Student: The target is a Deinococcus acetyltransferase: MAALTLRPLRSGDEVTAARWGQNRDFCLANGWTPGLSERVLCRHWLGVMAGVGPGFLRLGIEEEGRLIGYTDLADLTRLSGEFGIALGEPATWGQGRGTRAGRLMLAHAFGPLGLREVRAEVHAPNTRSHALLRRLGFVRAGEGEPEPYRGERVAVLRYRLTRDSFIP

The starting design is a 78-residue minibinder: SEAARFAFEAAVEFVREFLSQRGLAAPAPGHQRFELTLRNSDGSEAIVTVYAPSKADARRAVRHILKHVPRDVVLLPD

Predicted complex (target, then binder):
């Protein structure tokens, strides 16, 4: 498999990300609302890239010079954050890229950022995301409020990973 | 700053379009109209209109959307 890296977002990434939002399968699998216009998505990503607060970090997943996805830490504090990841093209799914990118982000979270705990939430029917989090070492930690997923309100399962439990 | 204002305006547009795609931006049976206030780090504010069964549902919907925007943008309490 080609080398995969995490990098800061840069000019042009907003266009690629807006294109991902035009794929209904991507939106449904990743909890994005389908039907958002390319303009609104571009401006949203430009706003994230202009990012002013220390409470949110989004990195691009790059493979062979192409932006293929993103990973983020939301609700970020000195001690904890909420992990997210998405691969932008369905053809790239199921080939270990999510696990590789997730390990890189978690290594960054527990190392340079000094976090002690990372959380994640997954809609109950999203079996790929549950499997990904388990491969990364996350364990179940309760439920959140039900949320819309593929047109239905579904349970949200909470996961947690501590620095001491993380295996690089 | 100009970057913070741009990011806030983009976030507000994102919230409004997200609500529209979820059927929460226009009247519907069983829904009531709520006006919620978003605030940016520079003190600027925007009002978003949400139609939902209750204020709690309206606030939950917006709070869910805000997970996807910079933490500078907060939903003010009632």
């Amino acid at each position: 498999m080609a080398a995969l890296t995490l990098r800061p977002l840069r000019s042009g990434d907003e266009v690629t990300a807006a294109r991902w939002g035009q794929n209904r399968d991507f939106c449904l699998a990743n909890g994005w609302t389908p039907g958002l216009s390319e303009r609104v998505l571009c401006r949203h990503w430009l706003g994230v890239m202009a990012g002013v607060g220390p409470g949110f970090l989004r990195l691009g997943i790059e493979e062979e010079g192409r932006l293929i996805g993103y990973t983020d830490l939301a609700d970020l504090t000195r001690l904890s954050g909420e992990f997210g990841i998405a691969l932008g093209e369905p053809a790239t799914w199921g080939q270990g890229r999510g696990t590789r990118a997730g390990r890189l982000m978690l290594a960054h979270a527990f190392g340079p950022l000094g976090l002690r705990e990372v959380r994640a939430e997954v809609h109950a029917p999203n079996t790929r995301s549950h499997a990904l989090l388990r491969r990364l070492g996350f364990v179940r930690a309760g439920e959140g409020e039900p949320e819309p997923y593929r047109g239905e309100r579904v349970a949200v399962l909470r996961y947690r990973l501590t620095r001491d439990s993380f295996i690089p | 700053s100009e970057a913070a204002r741009f990011a806030f305006e983009a976030a507000v547009e994102f919230v409004r379009e997200f609500l529209s795609q979820r059927g929460l931006a226009a009247p519907a049976p069983g829904h009531q109209r709520f006006e919620l206030t978003l605030r940016n780090s520079d003190g600027s504010e925007a009002i978003v209109t949400v139609y939902a069964p209750s204020k709690a549902d309206a606030r939950r919907a917006v709070r869910h959307i805000l997970k996807h925007v910079p933490r500078d943008v907060v939903l003010l309490p009632d």

Where do they meet?

Tutor: All structures and binding effects here are computed, not measured. The binder's first helix lays Phe6 against target Arg43, Leu46 and Gly47, and Phe14 against target Leu36, Val40 and His44. Its second helix and the following loop reach target Glu121, Val48 and Asp75. Each design modifies the incumbent, the best binder so far.

Student: What happens with p.Phe6Leu, p.Gln21Phe and p.Asp72His?

Tutor: The design is predicted to bind worse. It shrinks Phe6 and replaces Gln21, which lies against target Thr33 and Gly35; Asp72 only grazes target Gly53. The new pose is uncertain, leaving the cause open.

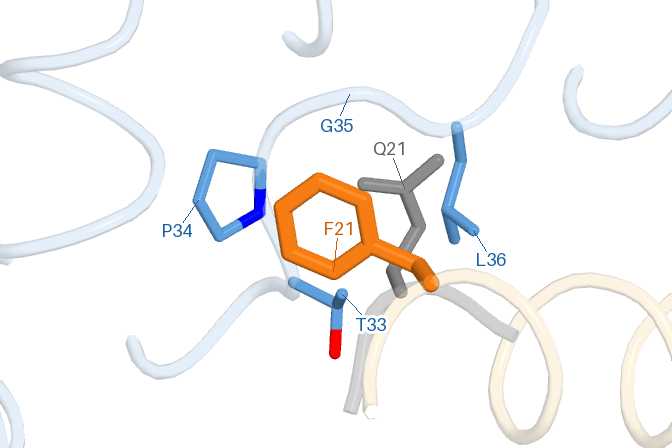
Binder p.Gln21Phe, with the old side chain gray, the new one orange, and target Thr33 to Leu36 blue. Throughout, dashed lines are the polar contacts of just the one model drawn; the text counts only contacts that most of the models share.

Student: What about p.Phe6Gln with p.Ala10Gly?

Tutor: Predicted binding is greatly reduced. Both original residues rest against target Arg43. No reliable pose emerges, but glutamine sacrifices hydrophobic surface and glycine may loosen the helix.

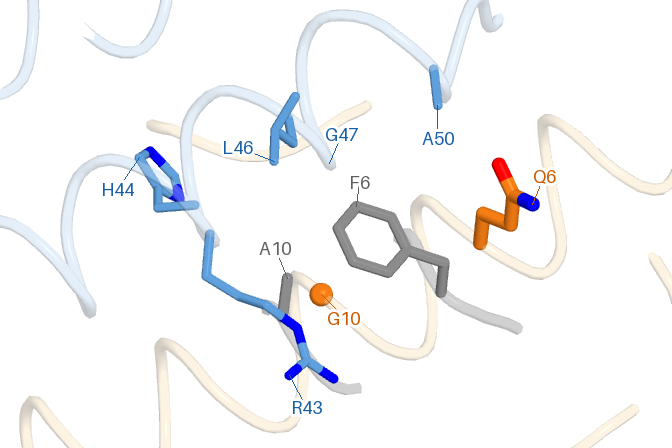
Binder p.Phe6Gln and p.Ala10Gly with target Arg43, Leu46 and Gly47.

Student: And p.Ala4Arg with p.Pro70Arg?

Tutor: This is predicted to bind far better and becomes the incumbent. Arg4, like alanine, only brushes target Val52, while Arg70 loses proline's contact with target Val48 without finding a steady partner. Elsewhere, Phe14 and Phe18 gain target Trp32, and Phe18 adds target Leu36. That hydrophobic packing may explain the gain, though neither substitution can be credited alone.

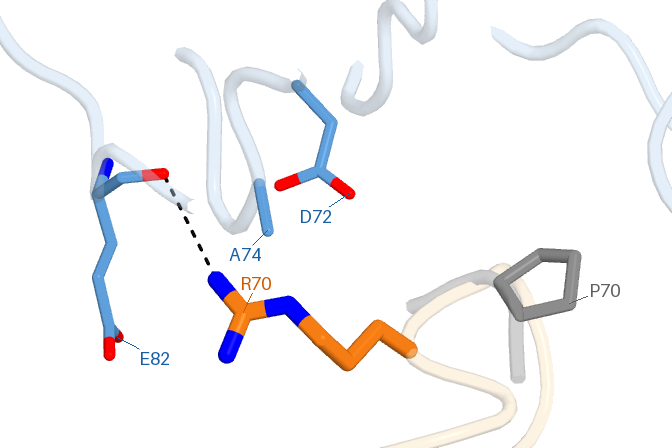
Binder p.Pro70Arg with target Asp72, Ala74 and Glu82, the old binder overlaid on the new pose.

Student: How do p.Phe6Leu, p.Glu13Asp and p.Phe18Ile fare?

Tutor: They are computed to be strongly unfavorable. Leu6 has no steady contact, and Ile18 loses target Trp32. Glu13 forms salt bridges to target Arg39 and Arg43, whereas Asp13 keeps only the latter. These smaller side chains probably lack reach.

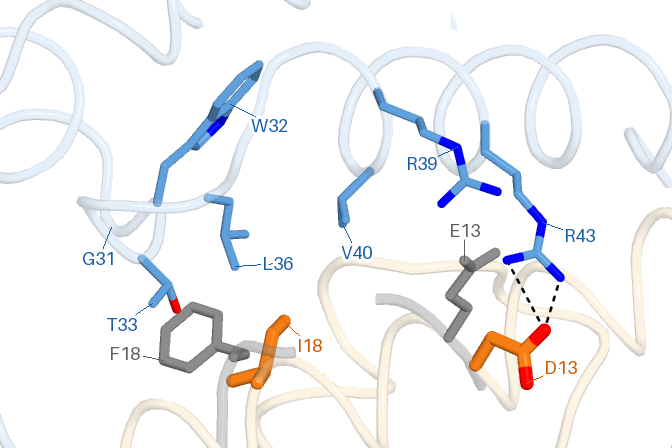
Binder p.Phe18Ile and p.Glu13Asp with target Trp32, Arg39 and Arg43.

Student: What do p.Glu17Tyr and p.Lys67Arg do?

Tutor: They are predicted to impair binding severely. Glu17 hydrogen-bonds to target Ser37, including its backbone, and Lys67 pairs with target Glu121 and Glu147. Tyrosine may fit poorly, and arginine changes shape despite keeping the charge, but the pose is too uncertain to tell.

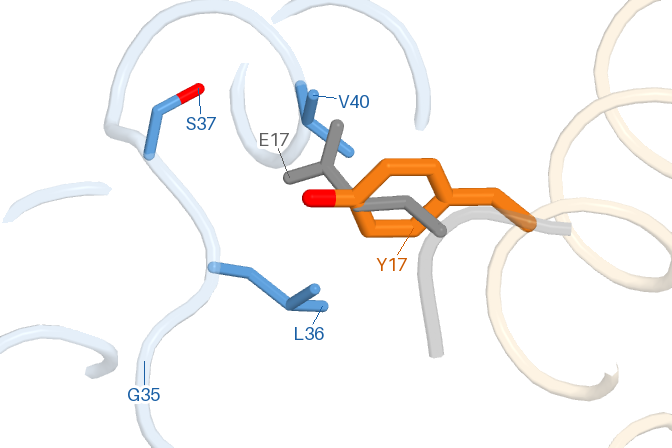
Binder p.Glu17Tyr with target Leu36, Ser37 and Val40.

Student: And p.Ala3Arg with p.Ala7Met?

Tutor: That design ranks far lower, with no dependable placement. Ala3 only skims target Ala50, but Ala7 sits against target Gly47, where methionine might crowd the helices.

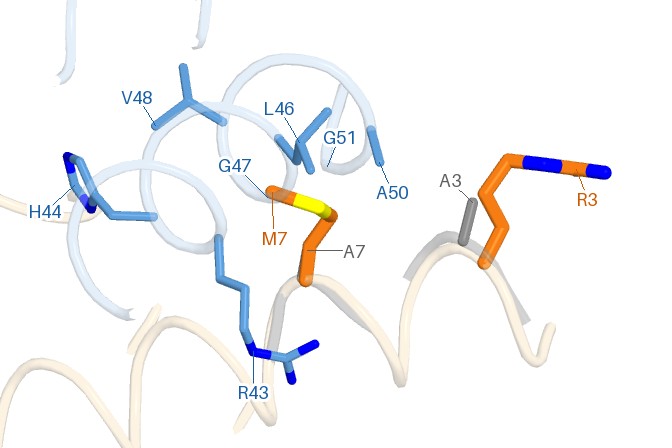
Binder p.Ala7Met and p.Ala3Arg, overlaid on the earlier pose, with target Gly47 and Ala50.

Student: What follows from p.Ala7Leu, p.Phe14Tyr and p.Arg60Leu?

Tutor: Predicted binding is sharply reduced. Leu7 adds target Ala50, and Leu60 removes a positive charge near target Arg153. However, Tyr14 and Phe18 lose target Trp32, and Phe6 loses target Gly47. Disturbed aromatic packing seems to outweigh any relief from repulsion.

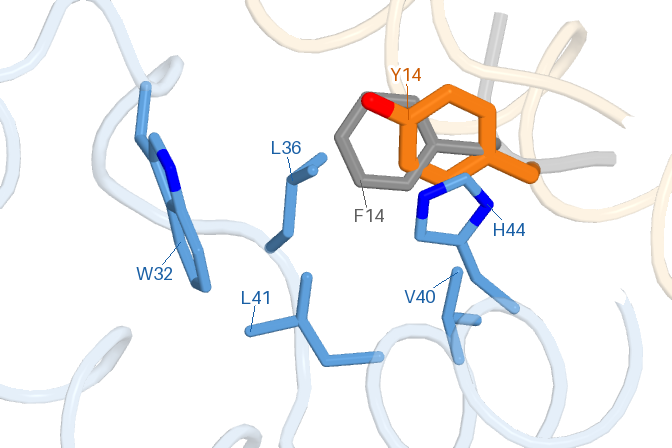
Binder p.Phe14Tyr with target Trp32, Leu36, Val40 and His44.

Student: How about p.Phe6Leu with p.Arg70Pro?

Tutor: The pair is predicted to bind far worse, and its pose is unresolved. Arg70 has no steady partner to lose, so suspicion falls on removing the Phe6 ring from the target helix.

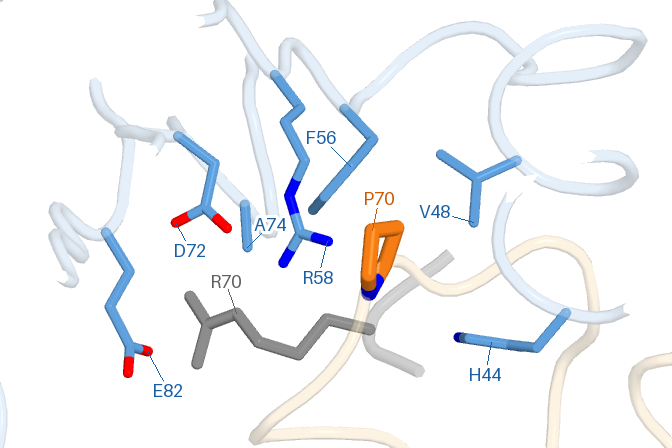
Binder p.Arg70Pro with target Val48, Phe56 and Arg58.

Student: And p.His68Ile with p.Arg70Phe?

Tutor: This ranks far lower. His68 lies against target Trp32 and hydrogen-bonds to it. Isoleucine's side chain cannot make that bond, but without a trustworthy pose, its branched shape or the new Phe70 could equally be responsible.

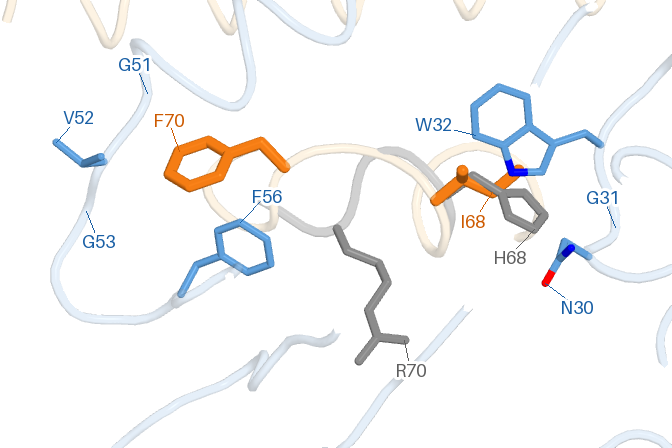
Binder p.Arg70Phe and p.His68Ile, overlaid on the earlier pose, with target Trp32 and Phe56.

Student: What comes of p.Phe6Glu, p.Phe18Met and p.Gln21Asn?

Tutor: They are computed to be highly unfavorable. Glu6 merely grazes target Arg43, so an opposite charge apparently cannot replace the ring's packing. Met18 keeps only target Thr33, and the shorter Asn21 loses a hydrogen bond to the backbone of target Gly35.

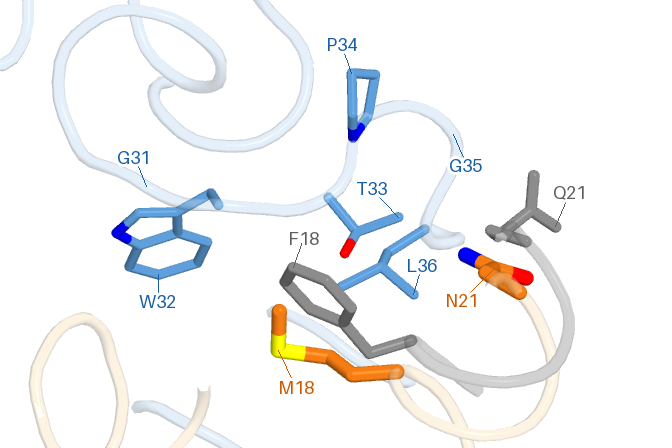
Binder p.Phe18Met and p.Gln21Asn with target Trp32, Thr33 and Gly35.

Student: What about p.Phe18His and p.His68Leu?

Tutor: Predicted binding is essentially unchanged, so the incumbent stays. His18 loses target Trp32 but hydrogen-bonds to the backbone of target Thr33. Leu68 rests against target Gly31 and Trp32 without histidine's hydrogen bond. These exchanges may roughly cancel.

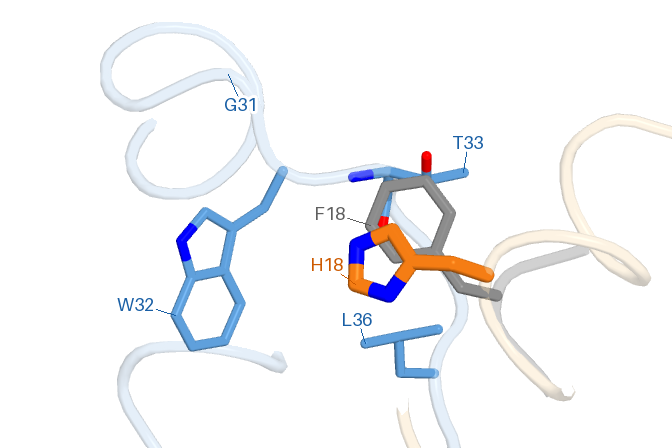
Binder p.Phe18His with target Trp32, Thr33 and Leu36.

Student: And p.Phe18Thr, p.His64Gln and p.Arg70Pro?

Tutor: Together they are predicted to improve binding, giving a new incumbent. Gln64 trades histidine's hydrogen bond to the backbone of target Gly31 for one to target Glu147. Pro70 regains target Val48, and Thr18 keeps only target Thr33, which binder Arg22 now hydrogen-bonds to. These gains plausibly outweigh the lost aromatic packing, though no substitution is isolated.

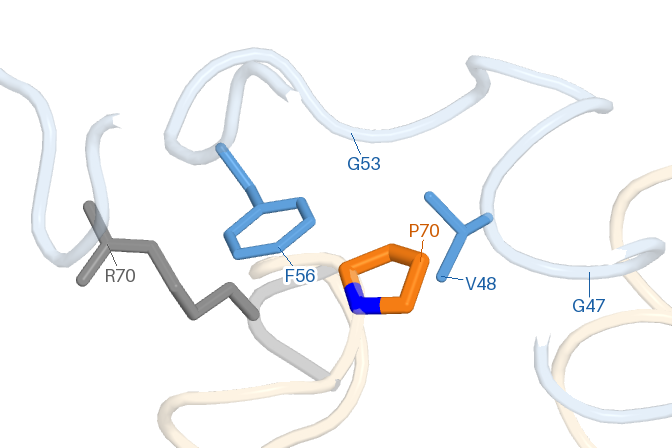
Binder p.Arg70Pro with target Val48 and Phe56, the old binder overlaid on the new pose.

Student: How do p.Ala3Pro, p.Phe14Glu and p.Lys67Arg compare?

Tutor: They rank far lower, with no settled pose. Glutamate puts a charge where Phe14 meets hydrophobic target Leu36 and Val40. Proline might also disturb the helix, and arginine might alter Lys67's salt bridges to target Glu82 and Glu121.

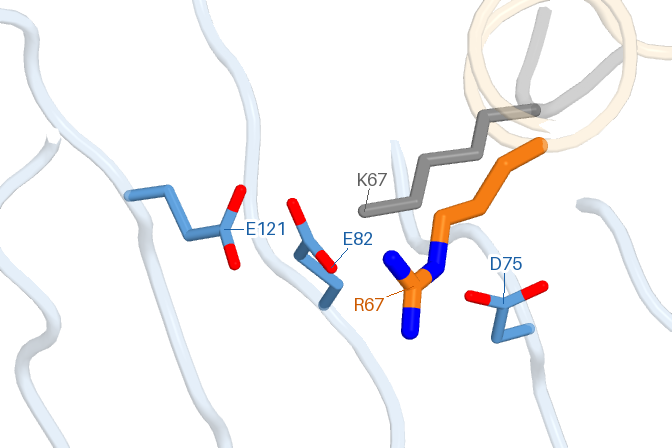
Binder p.Lys67Arg, overlaid on the earlier pose, with target Asp75, Glu82 and Glu121.

Student: What happens with p.Ala10Leu, p.Lys67Leu and p.Arg71Val?

Tutor: The design is predicted to bind far worse. Leu67 forfeits those salt bridges, and Val71 loses target Gly55. Leu10 reaches beyond target Arg43 to Leu46 and Gly47, but the pose shifts and both Phe6 and Phe14 lose packing, suggesting that the added bulk displaces its neighbors.

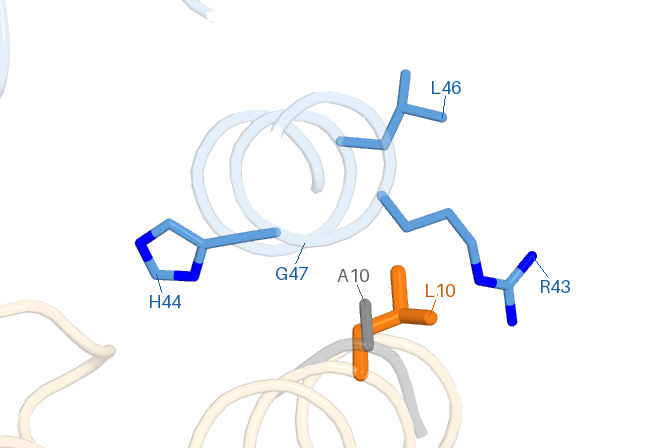
Binder p.Ala10Leu with target Arg43, Leu46 and Gly47.

Student: And p.Phe6Trp, p.Phe14Thr and p.Asp72Ile?

Tutor: Predicted binding is greatly reduced. Trp6 loses target Gly47, and Thr14 loses target Val40 while hydrogen-bonding to target His44. The binder shifts, and new contacts, including Ile72 against target Val52, apparently fail to compensate.

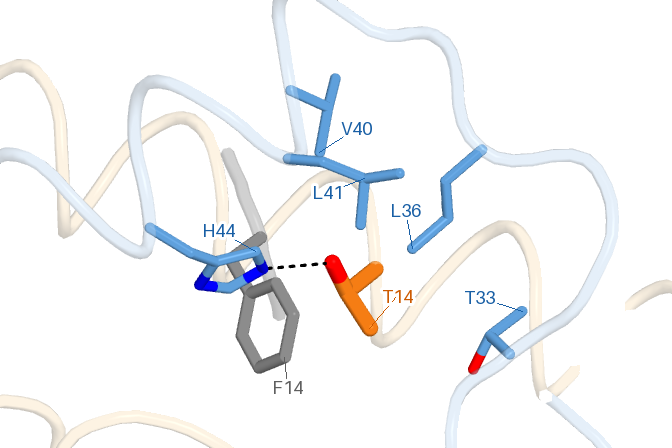
Binder p.Phe14Thr with target Leu36, Val40 and His44.

Student: What about p.Phe6Tyr with p.Phe14His?

Tutor: They are computed to be strongly unfavorable. Both keep a ring but add polarity where phenylalanine covers the target helix. Aromaticity alone may be insufficient, although the new contacts cannot be reliably placed.

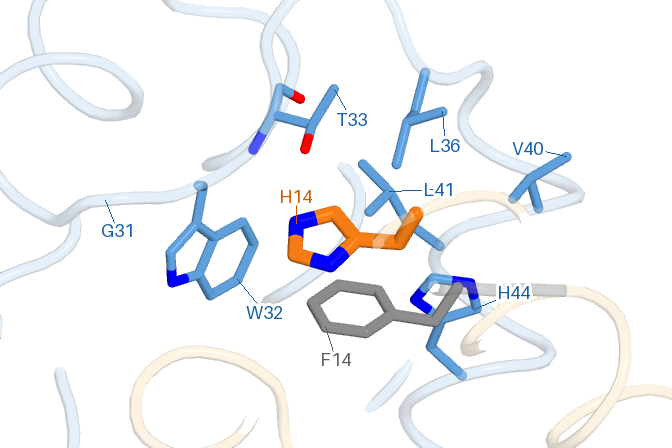
Binder p.Phe14His with target Leu36, Val40 and His44.

Student: And p.Ala3Glu, p.Phe6Glu and p.Gln21Ile?

Tutor: This is predicted to bind worse. Ile21 adds target Thr33 and Leu36 to the Gly35 contact, but Glu3 finds no steady partner and Glu6 only skims target Arg43. Losing the ring probably costs more than isoleucine recovers.

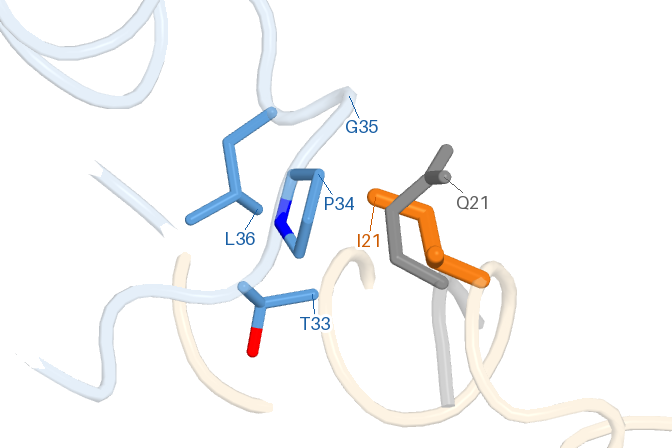
Binder p.Gln21Ile with target Thr33, Gly35 and Leu36.

Student: Which design is best overall?

Tutor: The incumbent carrying p.Ala4Arg, p.Phe18Thr and p.His64Gln, with Pro70 restored. It is predicted to bind far better than the start, with a confidently modelled interface. Its sequence is: SEARRFAFEAAVEFVRETLSQRGLAAPAPGHQRFELTLRNSDGSEAIVTVYAPSKADARRAVRQILKHVPRDVVLLPD

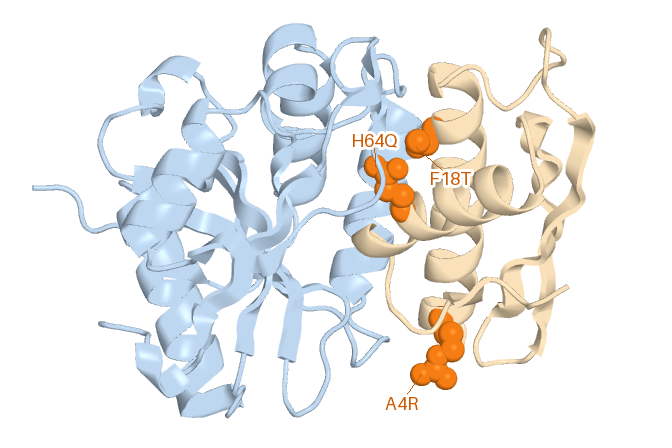
The final complex, target pale blue and binder pale orange, with side chains that differ from the start as orange spheres.

Student: What does this target want from a binder?

Tutor: The predictions favor phenylalanine at binder positions 6 and 14, covering the target helix and neighboring Leu36, with small alanines at 7 and 10. They favor glutamate at 13, reaching target Arg39 and Arg43, and at 17, hydrogen-bonding to target Ser37. On the second helix, they favor Gln64 toward target Glu147 and Lys67 toward target Glu82 and Glu121. Positions 18 and 70 allow more than one solution, and Arg4 is retained without a contact that explains any benefit.

Because the substitutions come in groups, these preferences are inferences. The predictions argue mainly against replacing either phenylalanine, enlarging the alanines between them, or giving up salt bridges for extra hydrophobic bulk.